Biochemist: A lone cysteine lies in the helical site on our target, a HEPN domain-containing protein from Sphingomonadaceae.

The target reads: MSAELARLLYHTGRSHAGAACLLYRAAVEYAADEGIDDPVSQAFNGPNSLSIQYLLGLGLELMLKSAIVAWDGSADAKYLQDQIRHDLVKALNEAEKRGFASQSPHLREIVEVLQKPYFKHWFRYQRPDQFALPGDFDQVVHLLQVLEAELTAKLDAADAEAPKQA

The starting minibinder, 88 residues long, reads: LFKLPDFDGDGDDDDDNDKLVRRLMKNGMIQFFMIPDKRRKLEVGREFLRYLRDLLDRVRFGDDTRRKIVERAEEVEFVIRLLERALQ

Modelled complex:
């Protein structure tokens, strides 16, 4: 059982997802301070939009890899590196094959929207020509909340069954 | 810790209320997510849910904004239920 790997992937992914959320909030507040009429509408298309979306993609990648390992303890770091890489849709599909079934109705839609620009490294080098997340960023935050609850419940169950170090 | 602004209930300022609550919802949803302690998160989530419901009763918003507030309240309530199960 690679519970330690699943926990590391979860915590690292949650850290990046949290950073995406904090950066988005800062972009909204900055736009509001600059007198922008609709600061929420502007934040996702502002100068930080590539970083927000990159960090969200990275957070989701790692959280989905955590799900793969948590639902199948035989998955290891080499498998994730060689077979999953940065493929968000593949990570979701492989987690689902192993029994992960998220209660969020938005997970697949958001993963599919992010797939091409994240997999092609667009967030690292250039703006996407046309890109929008489904709904507003609140739906993304809700997705992250549900994933956190689902993954931590699985990881906590594994910890409760593991021997404690003396 | 969770700070919420006061709203004007003047019907002529619906557009200003809409913009303010959308900003407030973003901030609230993110603050709710960022709390690492499940018990503290549950307390904050319950407070946030009450606030959103009170807004729907006391403040005039456009139809689309009201719909979004209802959706956010349902999302917060769902996470509250997940947290309650986890803390049993």
């Amino acid at each position: 059982m690679s519970a330690e790997l699943a926990r590391l992937l979860y915590h690292t992914g949650r850290s990046h997802a949290g950073a995406a959320c904090l950066l988005y909030r800062a972009a909204v507040e900055y736009a509001a301070d600059e007198g922008i009429d609709d600061p929420v509408s502007q934040a996702f298309n502002g100068p930080n939009s590539l970083s927000i979306q990159y960090l969200l993609g990275l957070g989701l990648e790692l959280m989905l890899k955590s799900a793969i390992v948590a639902w199948d303890g035989s998955a290891d770091a080499k498998y994730l590196q060689d077979q999953i890489r940065h493929d968000l849709v593949k990570a979701l599909n492989e987690a689902e094959k192993r029994g992960f079934a998220s209660q969020s109705p938005h997970l697949r839609e958001i993963v599919e929207v992010l797939q091409k620009p994240y997999f092609k490294h667009w967030f690292r080098y250039q703006r996407p020509d046309q890109f929008a997340l489904p709904g507003d960023f609140d739906q993304v935050v809700h997705l992250l909340q549900v994933l956190e609850a689902e993954l931590t419940a699985k990881l906590d169950a594994a910890d409760a069954e593991a021997p404690k170090q003396a | 810790l969770f700070k919420l602004p006061d709203f004007d209930g003047d019907g002529d300022d619906d557009d200003d209320n809409d913009k303010l609550v959308r900003r407030l919802m973003k901030n609230g949803m993110i603050q709710f997510f960022m709390i690492p302690d499940k018990r503290r998160k549950l307390e904050v989530g319950r407070e946030f849910l009450r606030y959103l419901r009170d807004l729907l009763d006391r403040v005039r918003f456009g139809d689309d904004t009201r719909r979004k507030i209802v959706e956010r309240a349902e999302e917060v309530e769902f996470v509250i239920r997940l947290l309650e199960r986890a803390l049993q």

How do they meet?

Structural biologist: Every structure and binding outcome here is computed, not measured. The binder's first helix covers that cysteine, target C21, its second offers lysines to target E148 and D156, and its third runs past target H142 and V146.

Biochemist: Is binding lower or higher after the binder substitution E75→K?

Structural biologist: Far lower, in the prediction. E75, in helix 3, rests against target H142. With the charge reversed, the mutant has no reliable placement, so its contacts are unknown.

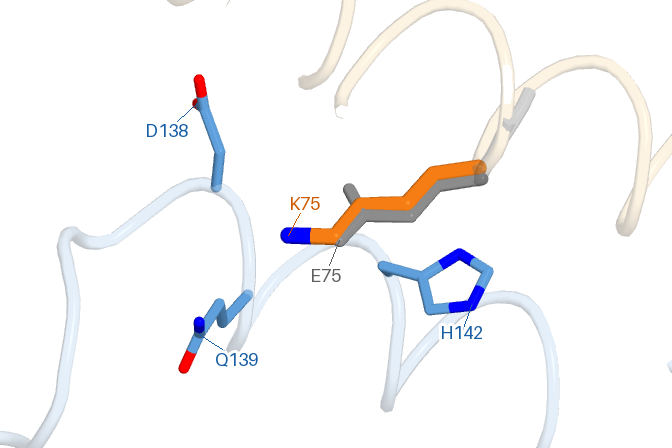
E75→K beside target D138, Q139 and H142, with the old side chain gray, the new one orange and target residues blue. The close-ups each come from a single predicted structure, whose polar contacts are dashed; a bond that most other predictions lack is treated as absent in the text.

Biochemist: Up, down, or flat after F32→R?

Structural biologist: Predicted binding goes down. F32, in helix 1, lies against target Q145, which arginine only grazes. Other contacts come and go, with binder K41 losing its hydrogen bond to Q145. A flat ring probably covers this spot better.

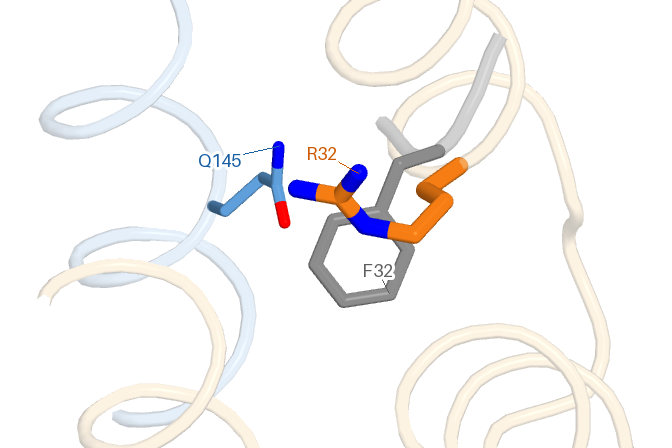
F32→R beside target Q145.

Biochemist: Does E75→M make the binder less sticky?

Structural biologist: Yes, much less, as modelled. No dependable pose emerges, suggesting that a neutral chain of similar length cannot replace glutamate against target H142.

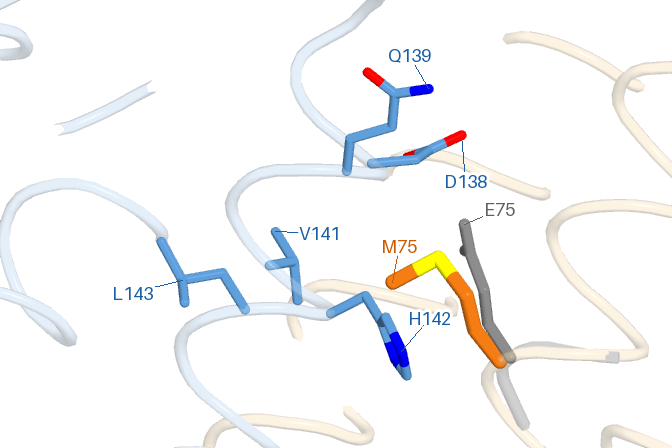
E75→M laid onto the earlier pose, near target Q139, V141 and H142.

Biochemist: Lower or higher with E75→Y?

Structural biologist: Far lower, by prediction. Tyrosine could in principle stack on target H142, but this mutant also lacks a convincing placement. I infer that the carboxylate matters.

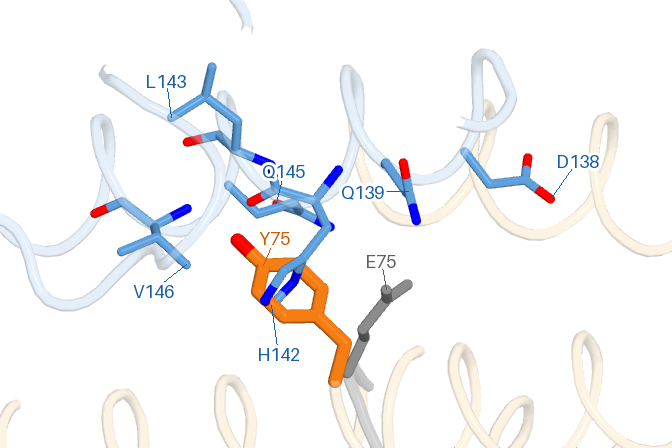
E75→Y laid onto the earlier pose, near target H142, Q145 and V146.

Biochemist: Is binding up, down, or flat after I30→N?

Structural biologist: Computed binding is sharply down. I30, in helix 1, sits against target C21 and R25, and the mutant's pose is uncertain. Burying a polar amide against that cysteine is probably costly.

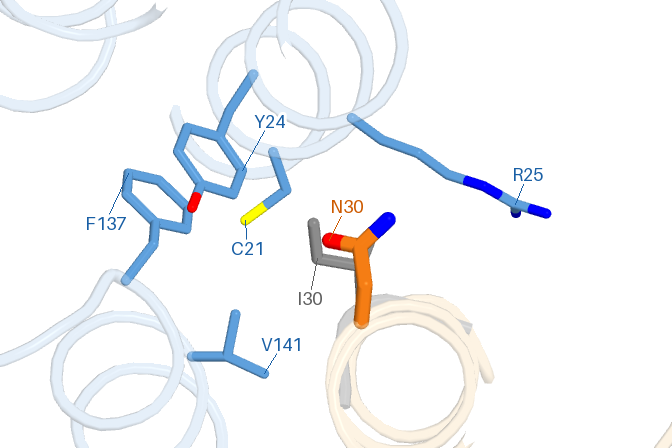
I30→N among target C21, Y24, R25 and V141.

Biochemist: With V79→E, is the binder less sticky?

Structural biologist: Yes, it is predicted to be far less sticky. V79, in helix 3, leans on target Q145. Glutamate yields no trustworthy arrangement, perhaps because it forces a charge into a snug space.

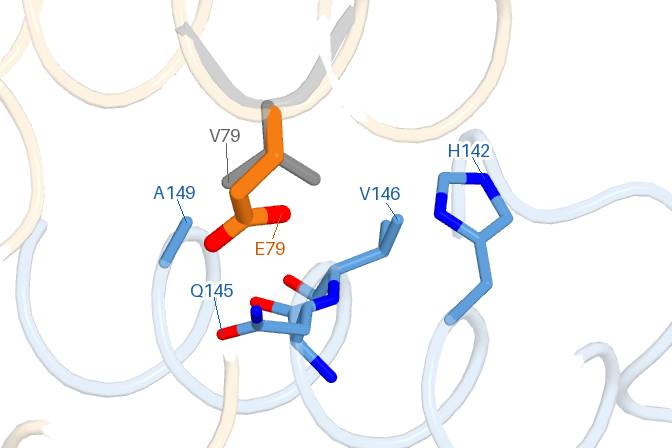
V79→E laid onto the earlier pose, near target H142, Q145, V146 and A149.

Biochemist: Is binding lower or higher after E71→D?

Structural biologist: Lower, as modelled. E71, in helix 3, just brushes target Q139, while the shorter aspartate keeps no steady contact. Binder R72 loses its salt bridge to target D136, and binder I30 and L82 lose some packing, so the cost may be indirect.

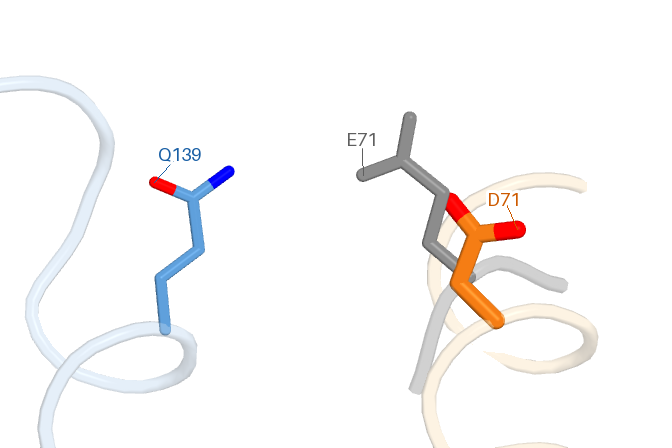
E71→D beside target Q139.

Biochemist: Up, down, or flat for R23→H?

Structural biologist: Far down, in the prediction. R23, in helix 1, forms a salt bridge with target E29 and touches target A32. Histidine hardly reaches either, and probably lacks both the length and the charge needed.

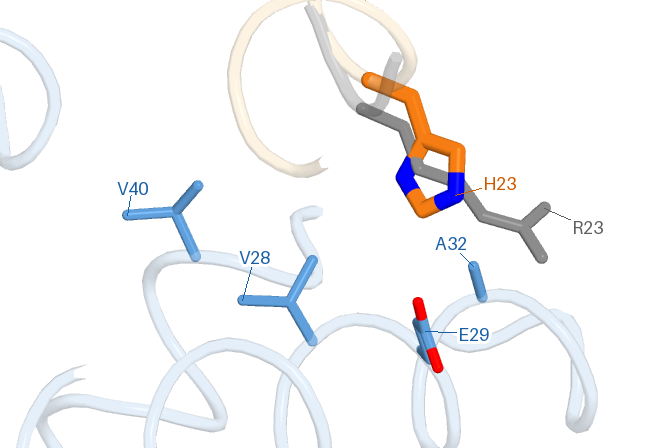
R23→H near target V28, E29, A32 and V40.

Biochemist: Does N27→K leave it less sticky?

Structural biologist: Yes, predicted binding weakens. N27, in helix 1, lies against target R25 and hydrogen-bonds to target E29. Lysine touches both but loses that bond without gaining a salt bridge. Nearby opposite charges need not pair.

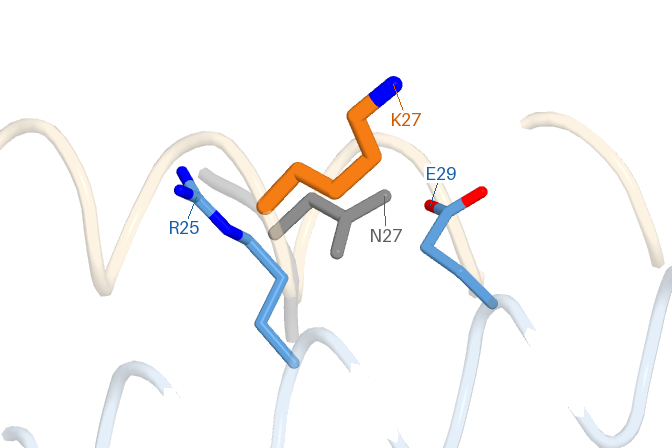
N27→K beside target R25 and E29.

Biochemist: Lower or higher after I35→V?

Structural biologist: Higher, by prediction, making this mutant the incumbent that further substitutions build on. I35, in the loop after helix 1, only skims target R14, whereas V35 makes a backbone hydrogen bond with it. The smaller side chain may let the loop settle closer.

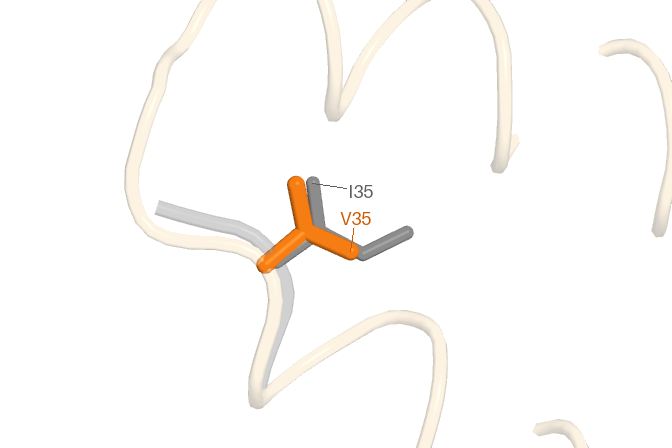
Close-up of I35→V.

Biochemist: On that incumbent, is E75→K up, down, or flat?

Structural biologist: Modelled binding is down. Lysine still meets target H142, but binder V35 loses its backbone bond to target R14. Simply touching the histidine seems insufficient.

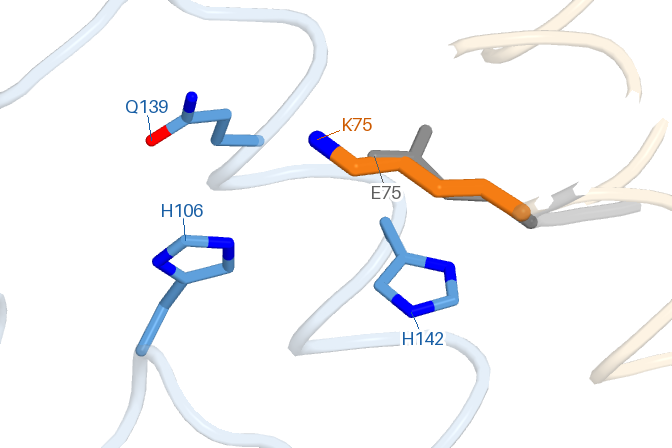
E75→K near target H106, Q139 and H142.

Biochemist: Is the L82→K mutant less sticky?

Structural biologist: Yes, far less, as computed. L82, in helix 3, nestles against target V146 and A149, and the mutant finds no reliable pose. That nonpolar patch presumably offers a charge nothing in return for shedding water.

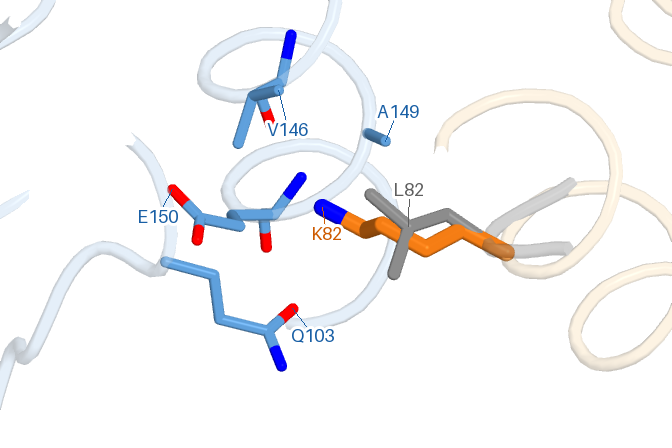
L82→K laid onto the earlier pose, near target Q103, V146, A149 and E150.

Biochemist: Is binding lower or higher with R23→N?

Structural biologist: Lower, the prediction says. Arginine pairs with target E29 and touches target A32 and P39, while asparagine holds none of them. Binder N27 also loses its bond to E29, so the arginine may help organize its neighbors.

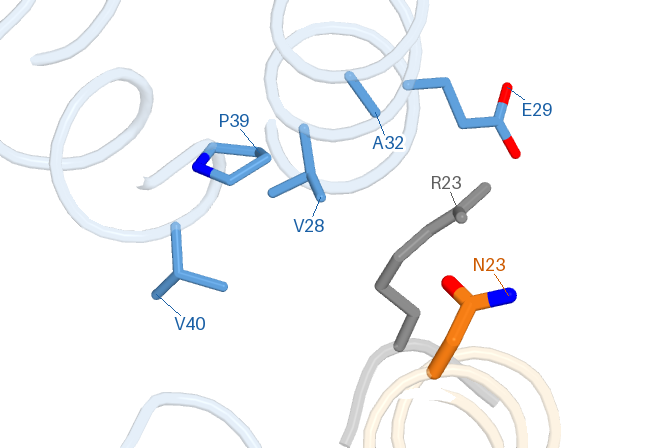
R23→N near target E29, A32 and P39.

Biochemist: Up, down, or flat after M34→Y?

Structural biologist: Predicted binding is steeply down. In helix 1, both side chains contact target G18 and L22, so the contacts don't explain it. A rigid ring may fit less comfortably than flexible methionine.

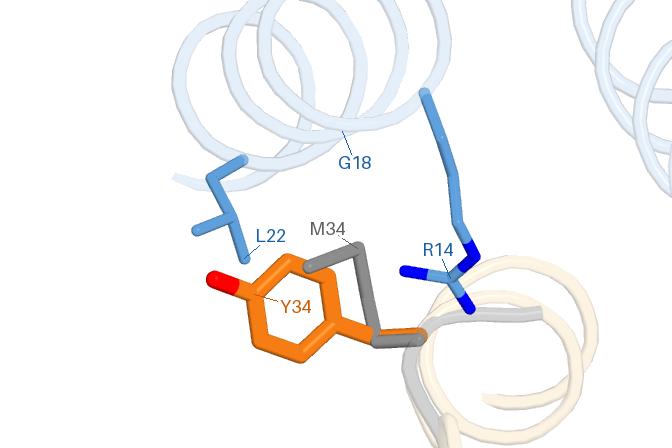
M34→Y beside target R14, G18 and L22.

Biochemist: Does the binder become less sticky with E75→A?

Structural biologist: Yes, much less, as modelled. Alanine still touches target H142, though binder K38 loses its hydrogen bond to target T152. Every replacement tried at 75 removes the negative charge, a plausible common cause.

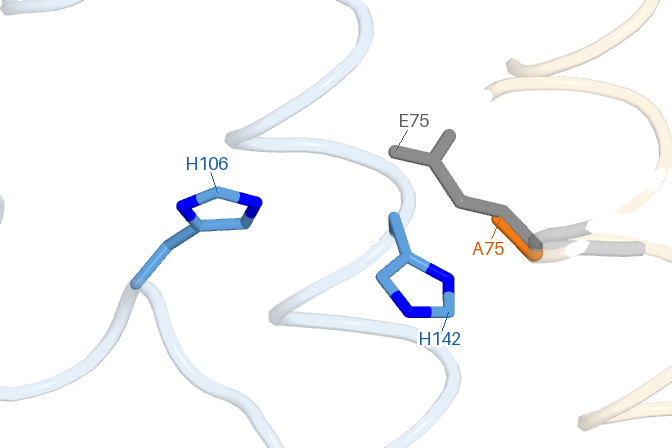
E75→A beside target H106 and H142.

Biochemist: Lower or higher after R23→Y?

Structural biologist: Computed binding is far lower. Tyrosine rests on target V28, abandoning the salt bridge to target E29, and binder N27 again loses its hydrogen bond. The new packing apparently cannot replace those polar links.

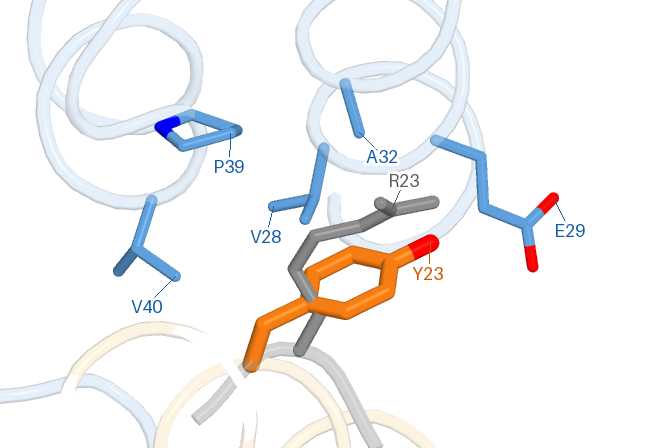
R23→Y near target V28, E29, A32 and P39.

Biochemist: And F33→A: up, down, or flat?

Structural biologist: Essentially flat, by prediction, so the incumbent keeps F33. This helix 1 residue contacts target R14, A17, C21, L144 and Q145. Alanine packs only against Q145, but keeps a backbone hydrogen bond to R14 and adds one to Q145. That may compensate, though the contacts don't fully explain such tolerance.

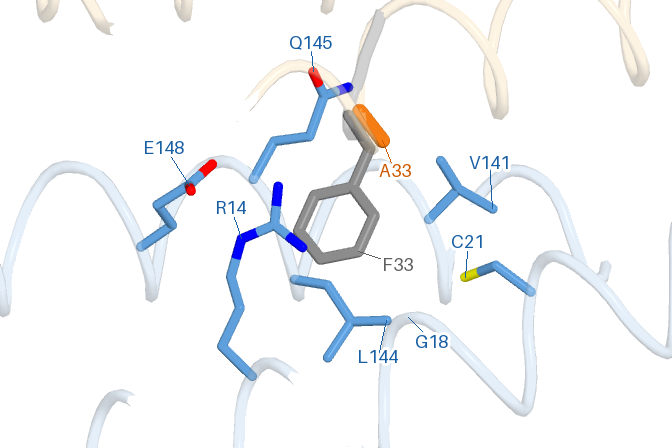
F33→A among target R14, C21, L144 and Q145.

Biochemist: With K26→R, does the binder become less sticky?

Structural biologist: No, it is predicted to be stickier, and becomes the incumbent. K26, in helix 1, touches target Y24 and V40 and forms salt bridges with target D136 and D138. Arginine keeps Y24 but turns to target V28 and pairs with E29, while binder R23 slips off target A32. The broad guanidinium group may suit this arrangement better.

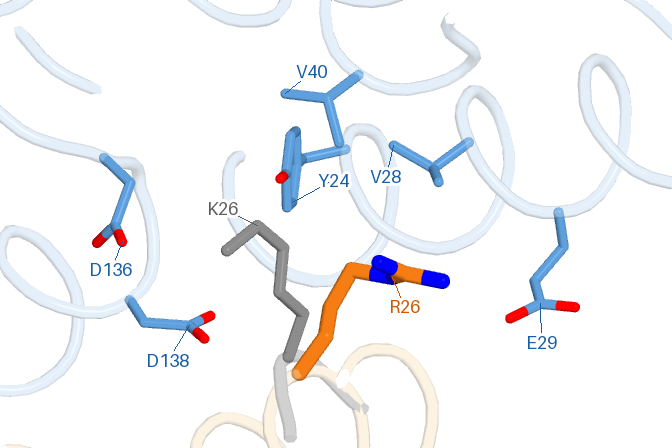
K26→R among target Y24, V28, E29, D136 and D138.

Biochemist: Which design comes out best overall?

Structural biologist: I35→V/K26→R, with a confidently modelled interface and far better predicted binding than the start.

Its sequence is: LFKLPDFDGDGDDDDDNDKLVRRLMRNGMIQFFMVPDKRRKLEVGREFLRYLRDLLDRVRFGDDTRRKIVERAEEVEFVIRLLERALQ

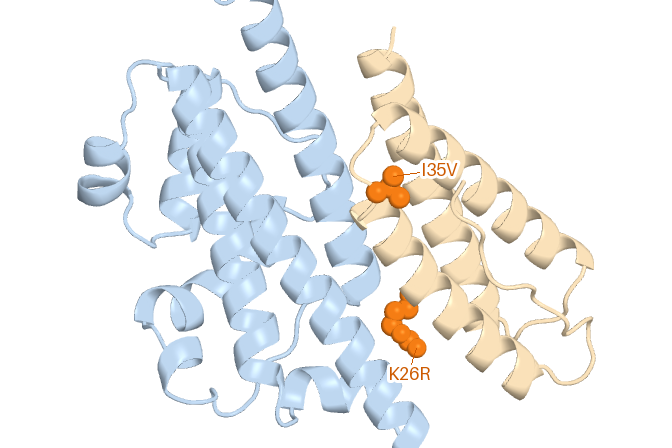
The final complex, target pale blue and binder pale orange, with the I35→V/K26→R side chains as orange spheres.

Biochemist: What does this target want from a binder?

Structural biologist: The predictions favor nonpolar packing bordered by specific polar residues. On the binder, that means I30 over target C21, M34 against target G18 and L22, F32 and V79 on target Q145, and L82 on target V146 and A149. Binder F33's ring appears dispensable despite its broad contact.

They also favor binder arginines at 23 and 26 facing target E29, asparagine at 27, and glutamates at 71 and 75 near target Q139 and H142. Valine is preferred at binder position 35, although the backbone bond it made to target R14 comes from neighboring M34 in the final design.

They disfavor polar or charged replacements in the nonpolar patches, tyrosine at binder position 34, removing arginine at 23, and giving up the acid at 75.